The target was a bacterial DUF7660 domain-containing protein: MIPYDKEIKSKADFLTFLTLYNQDLKSCPEEWSNRDLPSFLDALKEWIEDMEQYYINTKQEVPLDISWKVLSDMLMAARVYE

The starting binder was an antibody Fv: VH: QVQLQESGPGLVKPSETLSLTCTVSGGSVLTARETVGWIRQPPGKGLEWIGSINDDGFSKYNPSLKSRVTISVDTSKNQFSLKMNSMTAADTAVYYCARFERLTVDDDDGVRVTYIGYWGQGTLVTVSS VL: QSALTQPPSVSGAPGQRVAISCTGSSAFIDDGYDVHWYQQLPRTAPKLLIYGANNQASGVPDRFSGSQSGTSASLVITGLQPEDEADYFCQSRDKKNRDHVFGTGTKVTVL

Predicted structure:
């Protein structure tokens, strides 16, 4: 439910994303599978282990480094990845 | 009423690739809270989860199969698929497509349970020369 | 090497009670809601019977019930009927890896 643009290219874009991200947790906590720090960090680790497949599944180029866009993808996944 | 139906070849030669499709009717293949996937059952044996994928493109695979399995979704056709490379006789099984459902059982702790709400009827795939 | 172990078979006469155990480690069973149960009639797909340890799925007769305690779960069938002759599987998740795992399966025979 968090609207974010796949064109997150700058720090400013990412901070706007984080504002919406934090607001979503406050307003829609039931949409978050991982709402405590341990489960969130576990989901983040597990998703990062397999993240190349996400980019393949969504027909994107597999990233070599962490950009602002990739960081936002990690955060979006960590809230719901099971 | 959501229904799932497998389609694909019943016979595959050793070393070849299995390709199966699951067609969803009575609803969308994926909603924001649902995951689809595949389970198999060798004749006379138990059930084995192969893998799953959700509408965000997050996929997860049984570690023993991960190197040769791909699950994909085609929302325009209301379908999802399984590809499994390098088939052997050990891969002979009934293959089920499935739709997982989840329930939050404790909102404060965020405890969720995930179970298979819908099963396809299954399709036998035999690997034989 | 199954993470969830069930007895291979159980049997009973019509009207009797049978119980099927599903045993794992705390990695699979520990919070009271972990285990789901499926019935597989001969030559058919499995169907959901019990979810979240003790909740009946829609349309499941009251004679099917489930429970979970410690690292073990149980499916109980009271008033056993001939149509209950089937294979029964428990299912949970690996808490660490979040994989779906099935029990070894139990064949119920009605005598």
């Amino acid at each position: 439910m968090i609207p974010y643009d796949k064109e997150i290219k700058s720090k400013a874009d990412f901070l706007t994303f984080l504002t919406l991200y934090n607001q979503d947790l406050k307003s829609c906590p039931e949409e978050w599978s991982n709402r405590d720090l341990p489960s969130f960090l576990d989901a983040l680790k597990e998703w990062i282990e397999d993240m190349e497949q996400y980019y393949i599944n969504t027909k994107q180029e597999v990233p070599l480094d962490i950009s602002w866009k990739v960081l936002s993808d990690m955060l979006m996944a960590a809230r719901v990845y099971e | 009423q959501v229904q799932l139906q497998e389609s694909g070849p019943g016979l595959v030669k050793p070393s070849e690739t299995l390709s199966l499709t699951c067609t969803v009717s009575g609803g969308s293949v994926l909603t924001a809270r649902e995951t689809v996937g595949w389970i198999r059952q060798p004749p006379g044996k138990g059930l084995e989860w192969i893998g799953s994928i959700n509408d965000d493109g997050f996929s997860k695979y049984n570690p023993s199969l991960k190197s040769r399995v791909t699950i994909s979704v085609d929302t325009s056709k209301n379908q999802f698929s399984l590809k499994m490379n390098s088939m052997t006789a050990a891969d002979t099984a009934v293959y089920y497509c499935a739709r997982f459902e989840r329930l939050t059982v404790d909102d404060d702790d965020g405890v969720r349970v995930t179970y298979i709400g819908y099963w396809g009827q299954g399709t036998l795939v035999t690997v034989s020369s | 090497q199954s993470a969830l172990t069930q007895p291979p078979s159980v049997s009973g006469a019509p009207g009797q009670r049978v119980a099927i155990s599903c045993t794992g480690s705390s990695a699979f069973i520990d919070d009271g809601y972990d285990v789901h149960w499926y019935q597989q009639l001969p030559r058919t797909a499995p169907k959901l019977l019990i979810y979240g340890a003790n909740n009946q799925a829609s349309g499941v007769p009251d004679r099917f019930s489930g429970s979970q305690s410690g690292t073990s779960a149980s499916l109980v069938i009271t008033g056993l009927q001939p149509e209950d002759e089937a294979d029964y599987f428990c299912q949970s998740r690996d808490k660490k890896n979040r994989d779906h795992v099935f029990g070894t399966g139990t064949k119920v025979t009605v005598l």

Binder residues carry the label VH or VL and are numbered sequentially along each chain; unlabelled residues belong to the target. Every structure was predicted, and every effect reflects a computed assessment of the interface rather than a measurement.

The site combined a hydrophobic patch with several acidic residues. In CDR-H2, VH F58 lay against W47, Y54, A77, V80 and Y81, while its neighbours hydrogen-bonded to N57. Salt bridges joined VH K60 and VL R98 to E46, VH K66 to D50, and VH R102 and VL R93 to the terminal E82. From CDR-H3, VH R112 reached E30 and S33.

## Trial 1

With VH K60→R + VH R102→S + VL R98→Y, computed binding went down sharply. The original residues had formed both salt bridges to E46 and one to E82. The variant could not be placed reliably, but removing two positive charges from this acidic surface was a plausible cause.

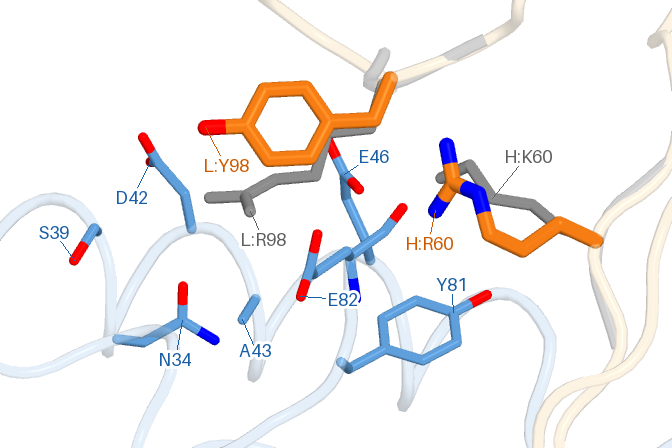
VL R98→Y and VH K60→R laid onto the earlier pose near S39, E46, Y81 and E82, with old side chains gray, new ones orange and target residues blue. Dashes in these pictures mark polar contacts in a single prediction; the text counts only contacts that most of the models share.

## Trial 2

VH F58→L + VH R102→N + VH R112→K ranked lower than the starting design. Leucine removed the ring from the hydrophobic patch, asparagine removed a charge facing E82, and lysine shortened the side chain that had reached the E30 backbone. Without a dependable pose, any of these could have been responsible.

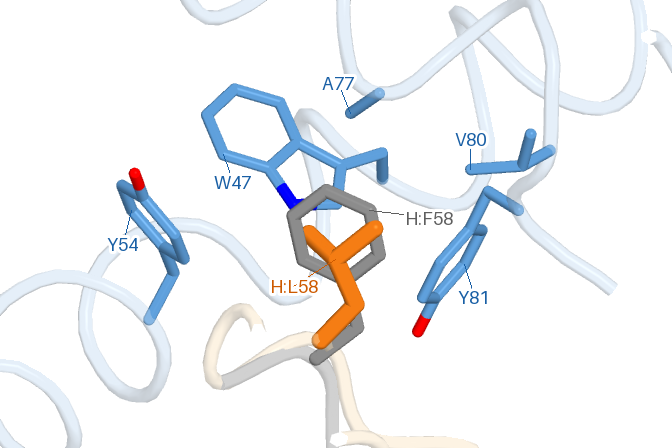
VH F58→L beside W47, Y54, A77, V80 and Y81.

## Trial 3

VH I53→R + VH R112→K was predicted to diminish binding greatly. VH I53 had rested against N57, and VH R112 against S33. A long, charged arginine may have fitted poorly in the isoleucine's place, although the new contacts were uncertain and neither replacement was isolated.

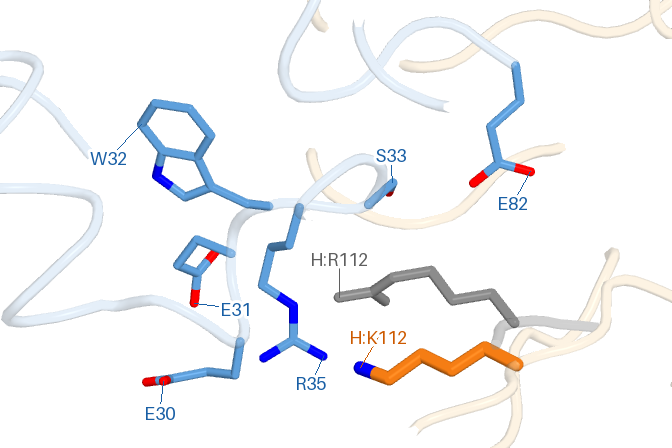
VH R112→K near E30, E31, W32 and S33.

## Trial 4

VH F58→L + VH G110→L + VH R112→Y made the design less likely to bind, by the model. No trustworthy pose emerged. Possible costs included losing the ring on the hydrophobic patch, restricting the loop where glycine had grazed R35, and giving up the arginine's hydrogen bond to E30.

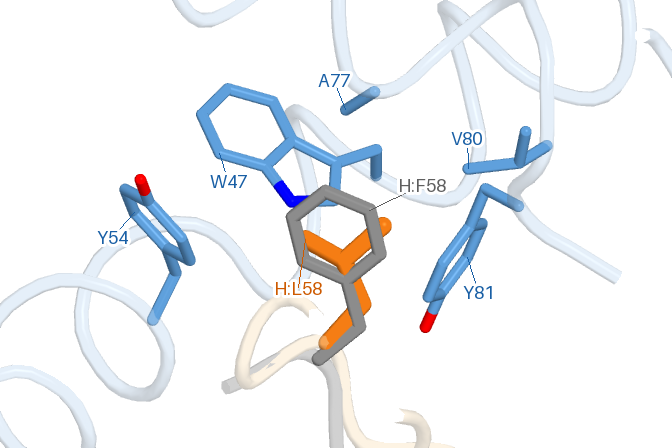
VH F58→L at the patch formed by W47, Y54, A77, V80 and Y81.

## Trial 5

VH I53→T + VL R93→K was expected to reduce affinity. The smaller threonine lost contact with N57. Lysine kept the salt bridge to E82 but not the hydrogen bond to its backbone, perhaps because it lacks arginine's spread of donor groups. The pose also shifted, gaining contacts with D24, W32 and M76 while losing two hydrogen bonds to N57 and the packing of VH F58 against Y81.

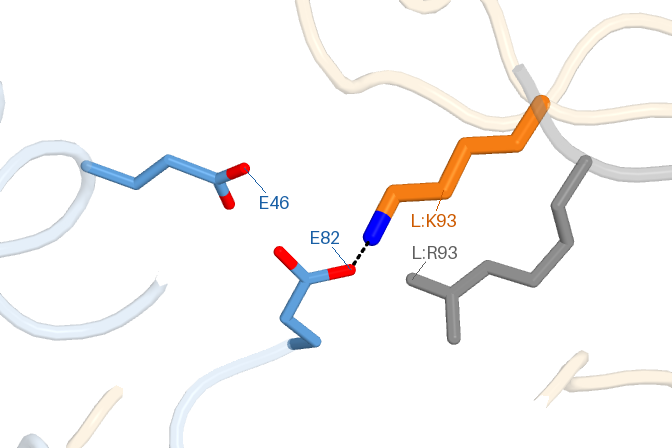
VL R93→K near E46 and E82.

## Trial 6

VH F58→Y + VL D34→A ranked higher and became the current lead. Tyrosine touched the same five residues as phenylalanine, and VL position 34 made no lasting contact before or after. The contacts therefore did not explain the gain, though removing a negative charge may have helped against an acidic site.

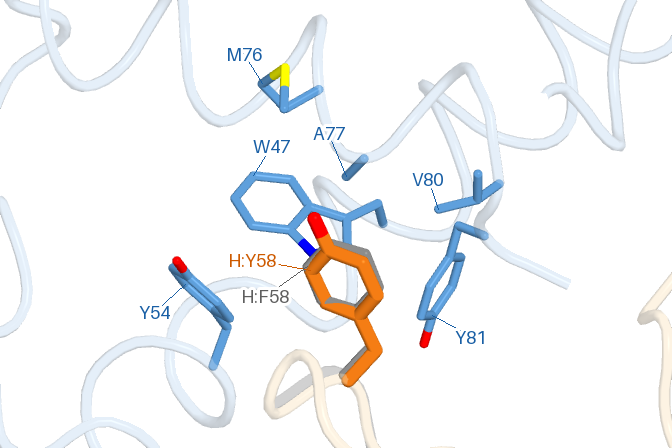
VH F58→Y among W47, Y54, M76, A77, V80 and Y81.

## Trial 7

After VH R112→S + VH T114→S + VL R98→Y, computed binding went down steeply. In the current lead, VH R112 contacted E30 and E31, VL R98 contacted N34 and E82, and VH T114 only brushed E82. The variant's pose was uncertain, but as in trial 1, losing two arginines near glutamates offered a likely explanation.

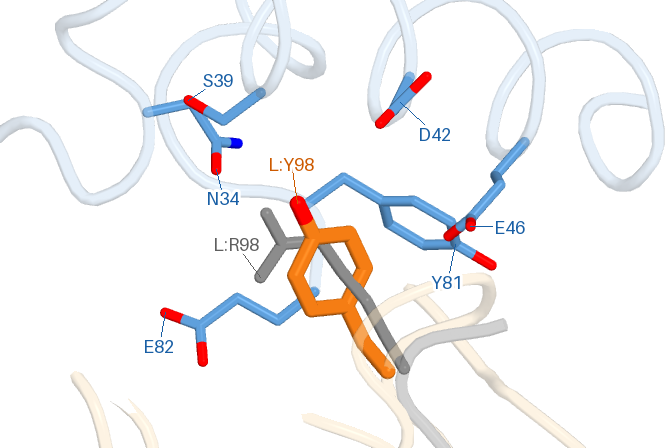
VL R98→Y laid onto the earlier pose near N34, D42, E46 and E82.

## Trial 8

VH Y58→L + VH D109→S ranked far lower than the current lead, and could not be positioned with confidence. VH D109 had made only glancing contact with R35, whereas VH Y58 had covered the hydrophobic patch. All three variants with leucine here had now fallen in rank, suggesting a preference for a broad ring, although each carried other replacements.

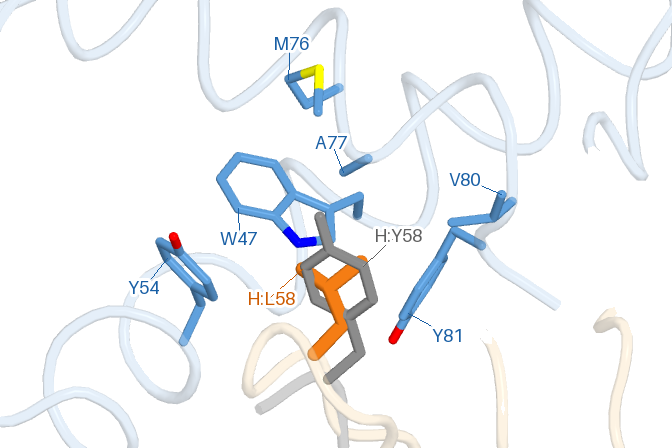
VH Y58→L facing W47, Y54, A77, V80 and Y81.

## Trial 9

VH G57→L + VH R112→K was predicted to boost binding, and both replacements were carried forward. Leucine kept the backbone hydrogen bond to N57 and added packing against N57 and T58, which glycine had no side chain to supply. Lysine bonded to the backbone of S33 in place of E30.

Elsewhere, VH T114 gained a hydrogen bond to E82, VH I53 left N57, and VH R33 no longer sat close to the like-charged R79. Credit could not be divided, but the result suggested that lysine alone had not accounted for trials 2 and 3.

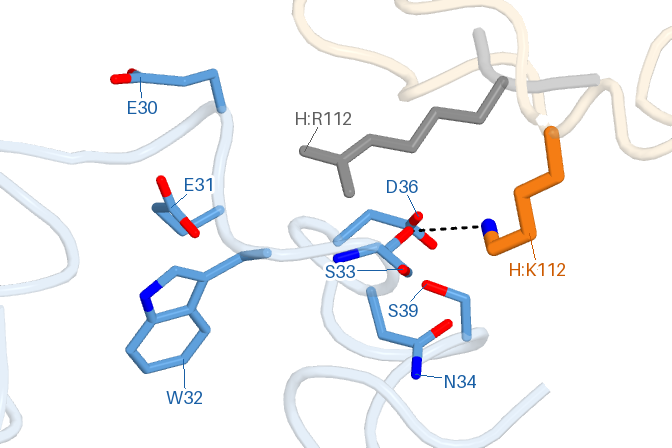
VH R112→K beside E30, E31, S33 and N34.

## Trial 10

With VH L57→G + VH R102→I + VH K112→R, computed binding went down. Two replacements reversed trial 9, giving up the leucine's packing and the lysine's hydrogen bond. Isoleucine also lost the bonds that VH R102 had made to S33 and E82, and VH T114 and VL R93 lost their hydrogen bonds to E82. The thinner polar network probably contributed.

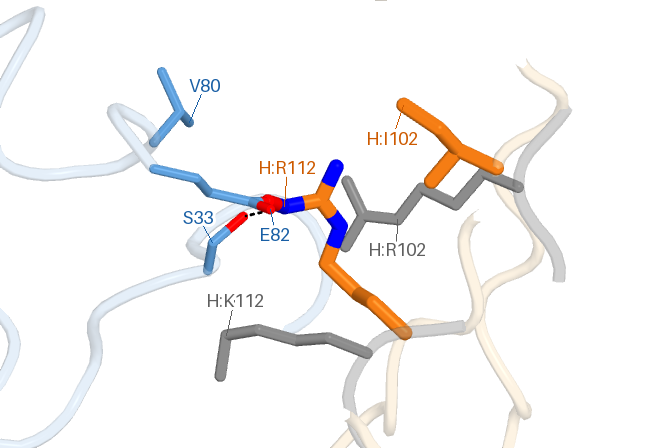
VH K112→R and VH R102→I near S33, V80 and E82, with the old binder laid onto the new pose.

## Trial 11

VH L57→W + VH Y58→F + VH K60→Q left computed binding about the same, and the current lead stood. Tryptophan extended the packing to Y54, phenylalanine kept the patch except for V80, and glutamine stayed against Y81 without the salt bridge to E46. Added packing may have offset the lost polar contacts, or each change may have mattered little.

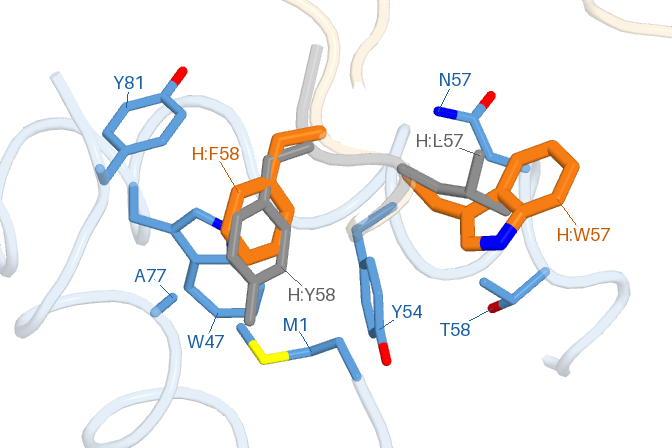
VH Y58→F and VH L57→W near W47, Y54, N57, T58 and Y81.

## Trial 12

VH S59→V + VH V105→I + VH D109→N ranked roughly level with the current lead and was not kept. Valine traded the serine's hydrogen bond to N57 for packing against Q53, while the backbone bond to Y81 survived. The other two positions had little or no target contact, which may explain their tolerance.

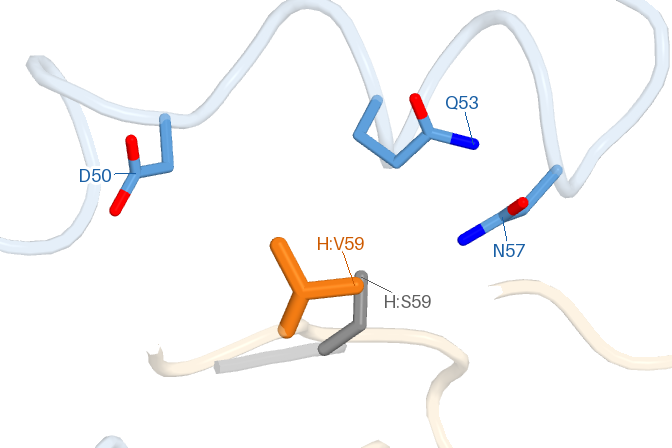
VH S59→V beside D50, Q53 and N57.

## Trial 13

VH Y58→M + VL N97→G was expected to reduce affinity. Methionine reached the same five residues as tyrosine, and VL position 97 stayed at the fringe near E46, so the contacts gave no clear explanation. A flexible chain may have covered the patch less well than a rigid ring, or glycine may have loosened CDR-L3, where VL R98 lost a hydrogen bond to the Y81 backbone.

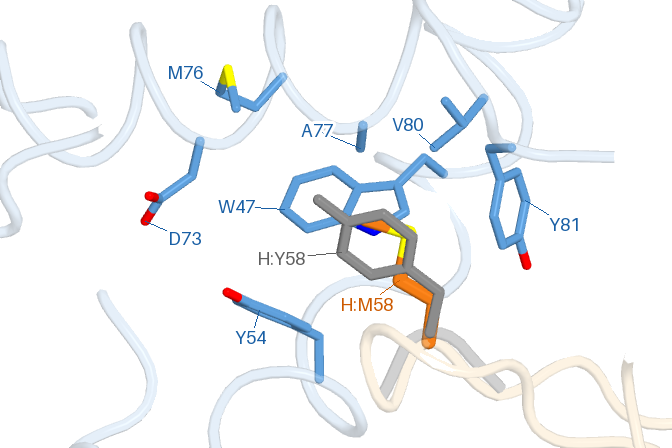
VH Y58→M among W47, Y54, A77, V80 and Y81.

## Trial 14

VH A32→K + VH D106→Y + VL R93→Y was expected to enhance affinity and became the current lead. Two positions without stable contacts joined the interface: VH K32 formed a salt bridge with E31, and VH Y106 lay against R35. VL Y93, however, kept almost none of the arginine's hold on E82.

Other charges rearranged, with VL K95 pairing with D42 and VL R98 with E49, while VH K60 released E46. The wider spread of contacts apparently outweighed the losses, though no single replacement could be credited.

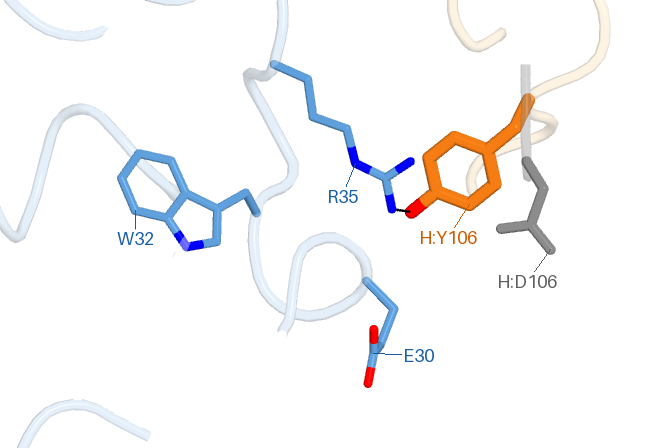
VH D106→Y near E30, W32 and R35, with the old binder laid onto the new pose.

## Trial 15

The variant VH D56→A + VH K112→Y was less likely to bind, by the model. VH position 56 only skimmed Y54 in either form. Tyrosine exchanged the lysine's hydrogen bond to N34 for packing against S33, and the recently gained contacts with R35, D42 and E49 disappeared, although VH K60 recovered E46. Together with trials 4 and 7, this suggested a preference for positive charge at VH position 112.

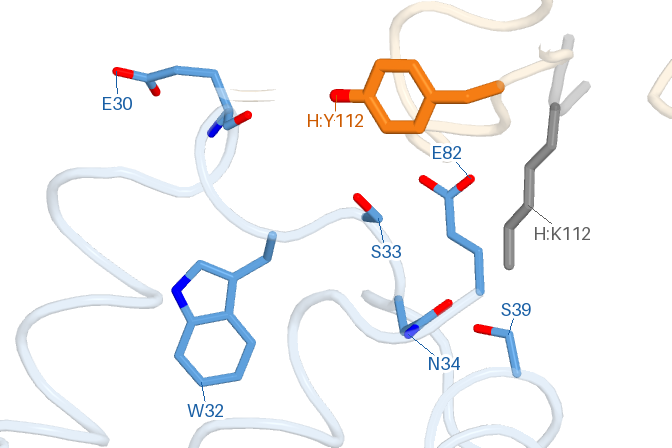
VH K112→Y near E30, W32, S33 and N34.

## What the predictions favored

The best design came from trial 14 and had this sequence: VH: QVQLQESGPGLVKPSETLSLTCTVSGGSVLTKRETVGWIRQPPGKGLEWIGSINDDLYSKYNPSLKSRVTISVDTSKNQFSLKMNSMTAADTAVYYCARFERLTVYDDDGVKVTYIGYWGQGTLVTVSS VL: QSALTQPPSVSGAPGQRVAISCTGSSAFIDDGYAVHWYQQLPRTAPKLLIYGANNQASGVPDRFSGSQSGTSASLVITGLQPEDEADYFCQSYDKKNRDHVFGTGTKVTVL

It carried VH A32→K + VH G57→L + VH F58→Y + VH D106→Y + VH R112→K + VL D34→A + VL R93→Y. It ranked far higher than the start, and its interface was predicted with moderate confidence.

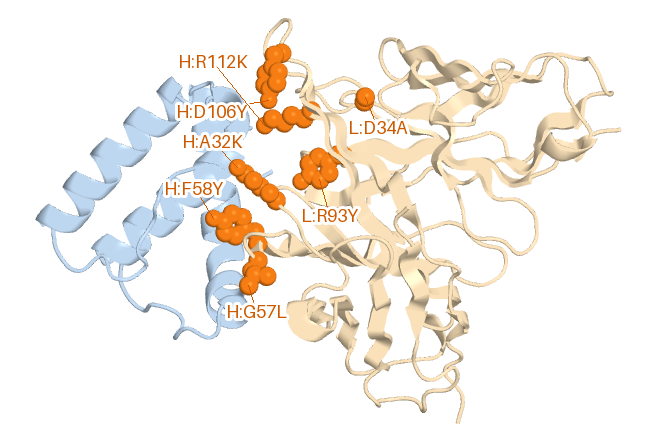
The whole final complex, with the target pale blue, the binder pale orange and side chains that differ from the start as orange spheres.

Because replacements always came in groups, the preferences at single positions remained inferences. The predictions favored an aromatic ring at VH 58, against W47, Y54, A77 and Y81. Beside it, they favored a sizeable hydrophobic side chain at VH 57 to cover N57 and T58, with the backbone hydrogen bonds from VH 57 and VH 59 intact. Tyrosine at VH 106 offered further packing against R35.

Around that core, they favored positive side chains facing the target's acids: VH K32 and VH R33 at E31, VH K66 at D50, VH R102 at E82, and VL K95 and VL R98 along D42, E46, E49 and D50. Some salt bridges were dispensable, since those of VH K60 and VL R93 could be lost when other contacts were gained. The changes to avoid, by the model, were an aliphatic side chain at VH 58, a polar or charged one at VH 53, and loss of positive charge at VH 102, VH 112 or VL 98.